Mutating a nanobody against a YbjN domain-containing protein

The target was a YbjN domain-containing protein: MREVLETRIDAWLEDPESDVEYAEELEGRWAVRMKQETRDATTVWFAPGTRSLSYEAYVLPVPEGSTSVYEQALIRNSRSWRAFFALDGEGGLVLRGRLAASQVNHEELDRVLGEIYDMVEVAFRSLVHAAFSSREKSV

The starting nanobody, numbered sequentially along its chain, was: EVQLVESGGGQVETGGSLRLSCQASGSISGVQAYAWFRQRPGKEREFVATIFIKDEIPTYGSSVKGRFTISRDNAKSTVYLQMNSLKPEDTAVYYCYALKGGKESWGQGTQVTVSS

Predicted complex (target, then binder):
Amino acid sequence: MREVLETRIDAWLEDPESDVEYAEELEGRWAVRMKQETRDATTVWFAPGTRSLSYEAYVLPVPEGSTSVYEQALIRNSRSWRAFFALDGEGGLVLRGRLAASQVNHEELDRVLGEIYDMVEVAFRSLVHAAFSSREKSV
Amino acid sequence: EVQLVESGGGQVETGGSLRLSCQASGSISGVQAYAWFRQRPGKEREFVATIFIKDEIPTYGSSVKGRFTISRDNAKSTVYLQMNSLKPEDTAVYYCYALKGGKESWGQGTQVTVSS
């Protein structure tokens, strides 16, 4: 699956229609940065394991008491297929998922990247608003 | 905890530029994000820009995108807001913000006044 991942990342980098603008390998993991409209970019980390390919994209840090962020994330998870909102244990909201090693191919990698792109495009401004911009006086 | 001190506010004419600075000090290891907010007269405090430490990608409010740039100098523990093409509606008190461990810290604010 590692070779499939590397080959697909190279193809994304060379495709003028792709939003992928940068990629690098760091200690057996690949950072893939893609342009977005709602924010400058999203970086997806791909980590090949023995039985699966894990992937994760950082979305935003979450202030304490941001229950609307959690509610929106859970609602949106009900419609996703490959990437799901999760807490990273450090107070951050991420999009995270896995493919079984037998499922890793160029088409599935495209669908992973595309779903992460779309989930961020649809949700990011609303999540930022829920986390930061709704700072009215507390009730 | 995290202490934040803003500077660089002042008066400027429409179309002008200002650069705000925010010096962060105290327990700044593990800060998740720095941001700028502003409060216009009679309005609630609103989001202007943020930079997330984990990916260093900036995010902007729609009213300032393309005109303002957030950046940081890690060596100086300083966050900047470069404000170009200023408009009278940008008149506000600008607040520096830090998020660490889910806890918010705020600076005292610096006044920016954009005259016609």

All structures and verdicts on binding here came from computation, not from experiments.

The first candidate, K54I/I57L/G102Y, was inferior by the score to the starting nanobody, which remained the baseline. In CDR2, K54 had formed a salt bridge with target D88 and rested on target Y58, while I57 had touched target A41. The mutant docked differently: I54 met target T38, L57 grazed target R125, and Y102 in CDR3 lay against target Y58, abandoning the backbone hydrogen bond between G102 and target E64. Losing these polar anchors may have allowed the rearrangement.

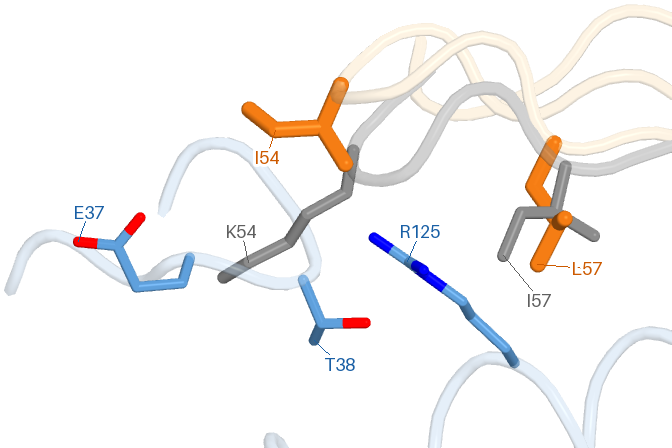
K54I and I57L near target E37, T38 and R125, with the old binder laid onto the new pose (old side chains gray, new orange, target blue). The close-ups each come from a single predicted structure, whose polar contacts are dashed; the description keeps to bonds found in a majority of the models.

Y97L/G101R/G102R, all in CDR3, was predicted to be strongly deleterious. Y97 had leaned on target F132, and both glycines had lain beside target E64. Arginines might seem suited to that acidic neighbor, but no reliable binding mode emerged, leaving no new contacts to explain the result.

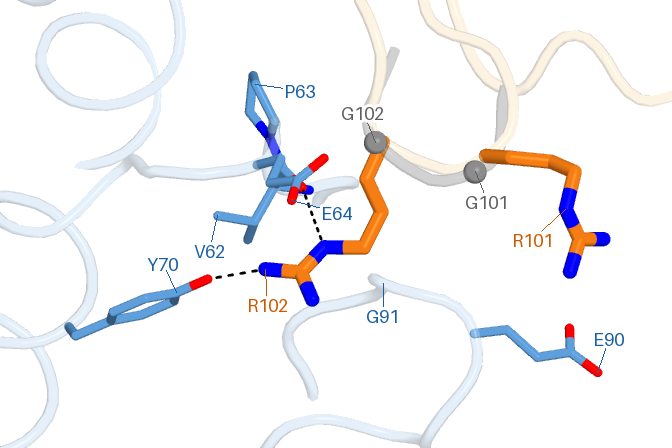
G101R and G102R with target P63, E64 and E90.

A33D/I57S/T59V was far inferior by the score and could not be placed with confidence either. A33 in CDR1 had brushed target P61, while I57 and T59 had contacted target A41 and F124. A charge beside the nonpolar proline could have been costly, as could shrinking I57.

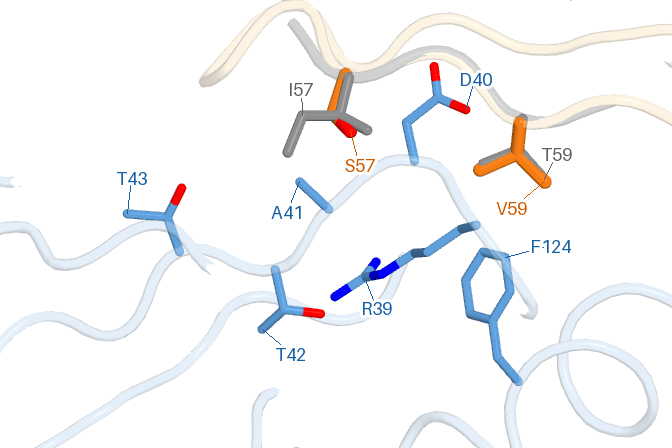
I57S and T59V laid onto the earlier pose, near target A41 and F124.

P58I, in CDR2, was predicted to be strongly beneficial and became the baseline. Proline had hardly reached target D40, whereas isoleucine settled against it and hydrogen-bonded to it through the backbone. Proline lacks an amide hydrogen, so replacing it plausibly enabled this pairing. Nearby, binder D55 gained contacts with target R33, T43 and W45, although I57 left target A41 and Q32 lost its bond to target G91.

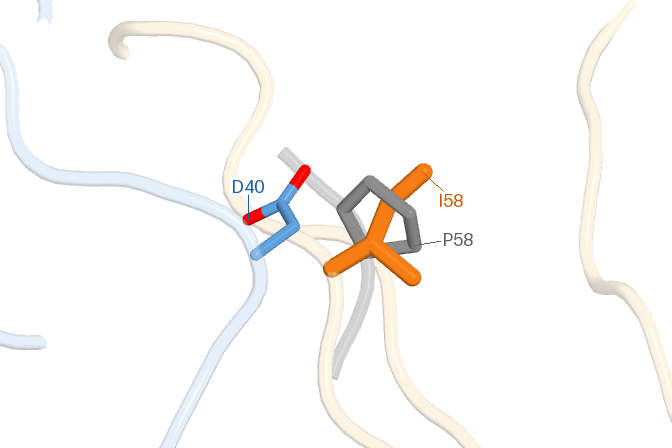
P58I beside target D40.

T59M was predicted to be neutral and was not kept. Threonine had touched only target F124, and the longer methionine also reached R125 and V128 on the same target helix. Wider contact alone did not improve the prediction.

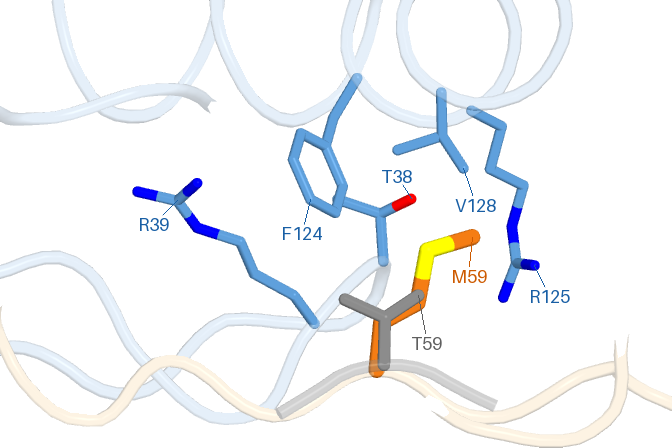
T59M with target F124, R125 and V128.

F52I/T59M was superior by the score, and both mutations entered the baseline. M59 again spanned the helix. At CDR2 position 52, isoleucine retained phenylalanine's contacts with target L60, P61 and F124 and exchanged target F132 for Y58. Since T59M alone had been neutral, the smaller, branched I52 probably made the difference, by itself or together with methionine.

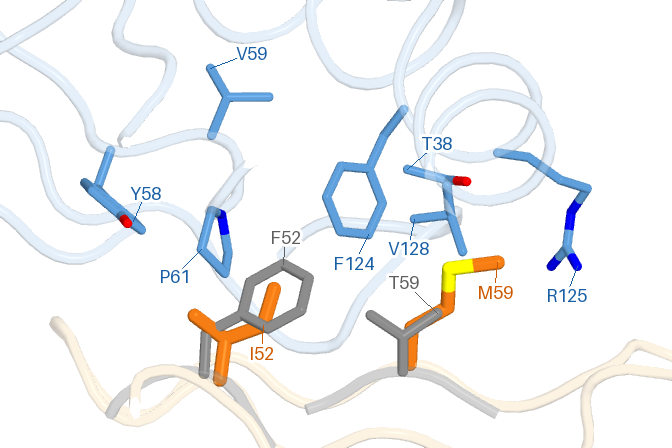
F52I and T59M among target Y58, P61, F124 and V128.

G102P scored about level with the baseline and was set aside. Proline preserved the backbone hydrogen bond to target E64 and also nestled against that residue. The loop apparently tolerated a rigid ring, though added contacts elsewhere, with target H129, F132 and S133, brought no net gain.

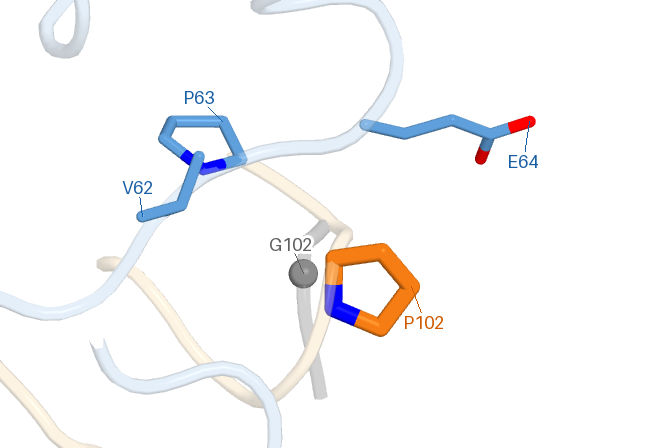
G102P beside target V62, P63 and E64.

The prediction for Y97I/G102N was strongly deleterious. I97 still touched target F132. N102 lay against target E64 but traded the backbone bond there for one to target R135. Despite some new packing elsewhere, binder D55 and E56 lost hydrogen bonds to target W45 and R33, and binder E104 left target P63, suggesting that changes in CDR3 had disturbed CDR2 as well.

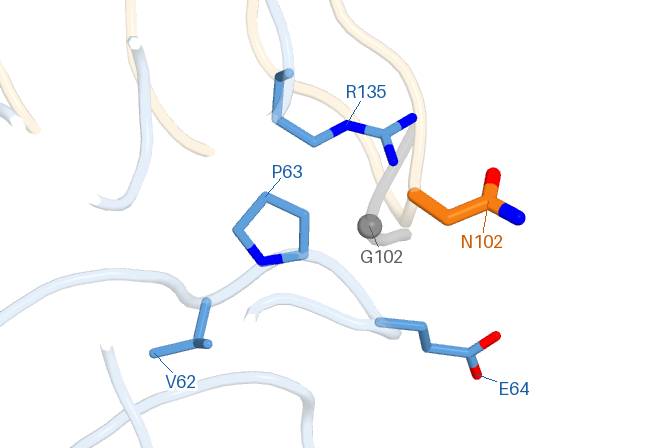
G102N with target P63, E64 and R135.

K54P/L99R/G101Q was inferior by the score. P54 stayed on target Y58, as lysine had. In CDR3, R99 kept leucine's contacts with target P61 and P63 and added a hydrogen bond to the backbone of target A131. Q101 found no stable partner, and binder E104 slipped off target P63. A charge against the target prolines may have cost more than the new bond returned, but no mutation was tested separately.

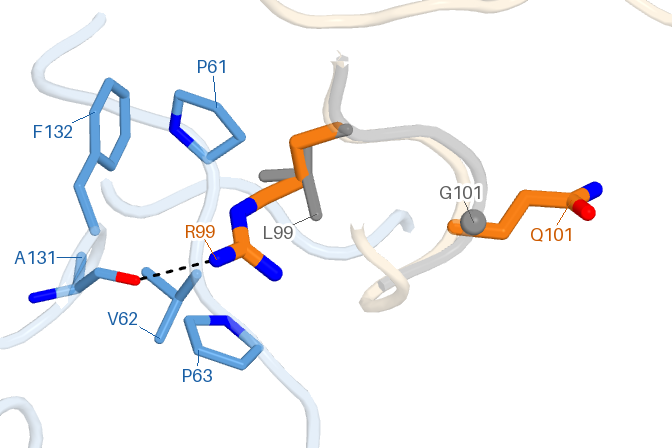
L99R and G101Q near target P61, P63 and A131.

K54R/L99I/G101N was predicted to be beneficial and was carried forward. Whereas the baseline's K54 had only rested on target Y58, R54 also formed salt bridges with target E56 and D88, as arginine's broad charged tip is well suited to do. I99 added target F132 to the proline contacts, and binder T50 reached F132 too. N101, like glycine, only skimmed target E64. The contacts pointed to positions 54 and 99 without establishing either one's share.

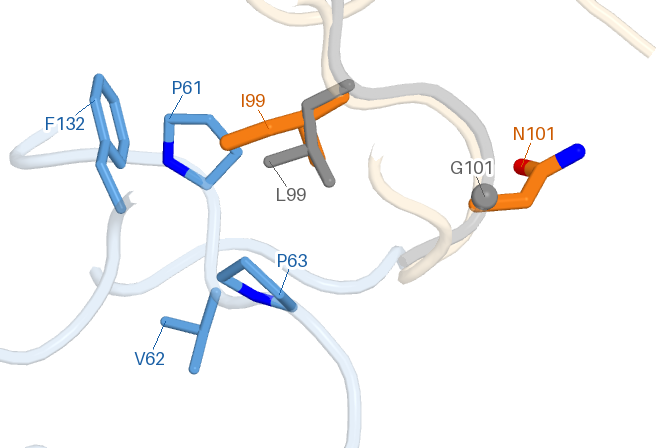
L99I and G101N near target P61, P63 and F132.

E56I/G102D came out neutral in the prediction, leaving the baseline unchanged. Binder positions 56 and 102 kept their hydrogen bonds to target R33 and E64, respectively. Both bonds used the binder's backbone, which may explain why such different side chains were tolerated.

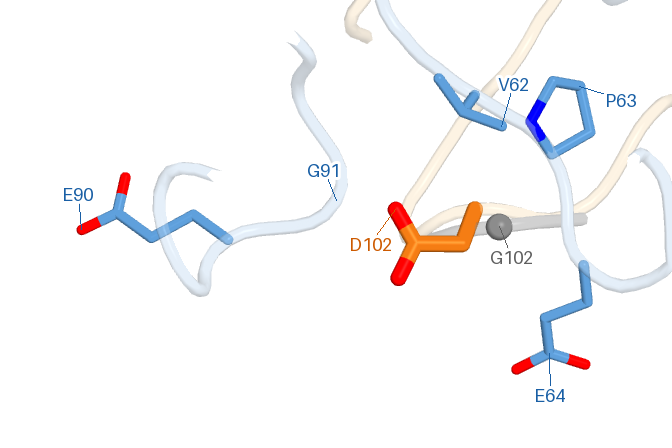
G102D with target P63, E64 and E90.

By the score, D55H/M59Q was far inferior. D55 had touched target T43 and hydrogen-bonded to target R33 and W45, and histidine gave these up to lie on target Y58. Q59 bonded to target T38 but lost methionine's reach to target R125 and V128, while binder I52 parted from target F124. Losing either the aspartate's polar network or the methionine's helix coverage could have been responsible.

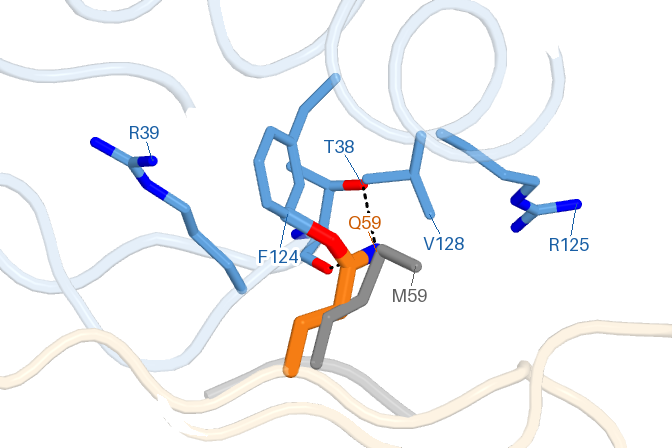
M59Q with target T38, R39, F124, R125 and V128.

I99F was predicted to be strongly deleterious. Phenylalanine kept target P61 and P63 and added V62, but lost isoleucine's contact with target F132. Binder A33 also separated from target P61, and binder F37 and Y97 from target S133. The ring was probably too bulky for this site and pushed neighboring residues away.

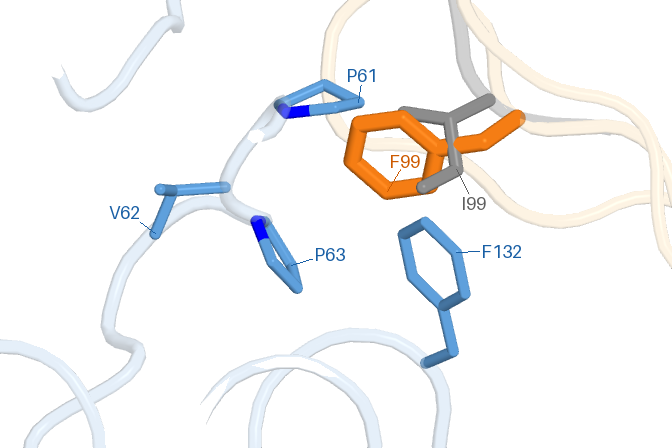
I99F among target P61, V62, P63 and F132.

M59V/G102S proved far inferior by the score. The short valine held only target F124, giving up R39, R125 and V128. Serine retained the backbone bond to target E64 and added one to target V62, yet binder A33, F37 and T50 lost contacts with target P61, S133 and F132, respectively. The lost packing seemed to outweigh the added bond.

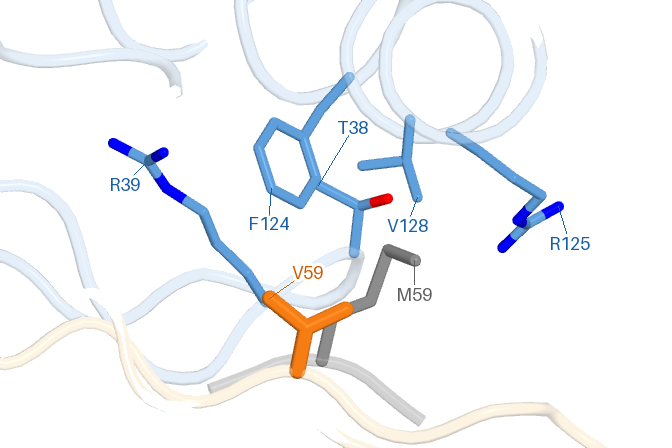
M59V with target R39, F124, R125 and V128.

Q32N/R54K/M59T was predicted to be strongly deleterious, and the pose shifted. In CDR1, the shorter N32 stayed on target P61 but lost glutamine's hydrogen bond to the backbone of target E90. K54 lacked arginine's salt bridges, and T59 no longer reached target R125 or V128. Threonine and methionine had scored alike earlier, so the drop could not simply be assigned to position 59.

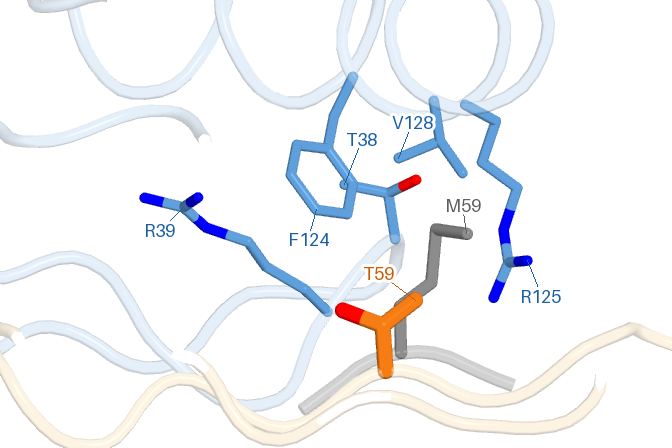
M59T with target R39, F124, R125 and V128.

The best design overall carried F52I/K54R/P58I/T59M/L99I/G101N. It was far superior to the start by the score, and its interface was predicted with confidence.

Its sequence was: EVQLVESGGGQVETGGSLRLSCQASGSISGVQAYAWFRQRPGKEREFVATIIIRDEIIMYGSSVKGRFTISRDNAKSTVYLQMNSLKPEDTAVYYCYAIKNGKESWGQGTQVTVSS

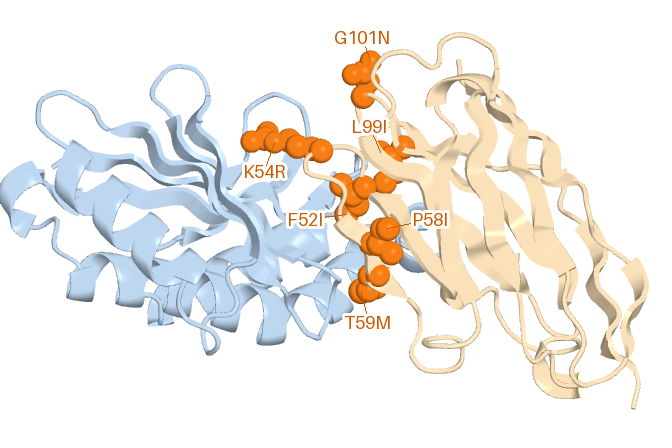
The final complex, with the target pale blue, the binder pale orange and the mutated side chains as orange spheres.

Against this target, the predictions favored a CDR2 held by both polar and nonpolar contacts. The clearest gain came from isoleucine at binder position 58, with its backbone free to pair with target D40. Around it, the preferred combination had aspartate at 55 facing target R33, T43 and W45, arginine at 54 bridging target E56 and D88, and methionine at 59 along the target helix, although that methionine gave no gain alone. Branched aliphatic side chains at binder positions 52 and 99 suited the nonpolar surface around target P61 and F132, supported by binder Q32, F37 and Y97.

The predictions disfavored proline at binder position 58 and phenylalanine at 99. Less certainly, because the mutations came in groups, they also disfavored charge at 33 or 99, histidine at 55 and aliphatic replacements for Y97. Binder position 102 accepted glycine, proline or aspartate, each with the backbone bond to target E64 intact, and every candidate that lost this bond was inferior by the score.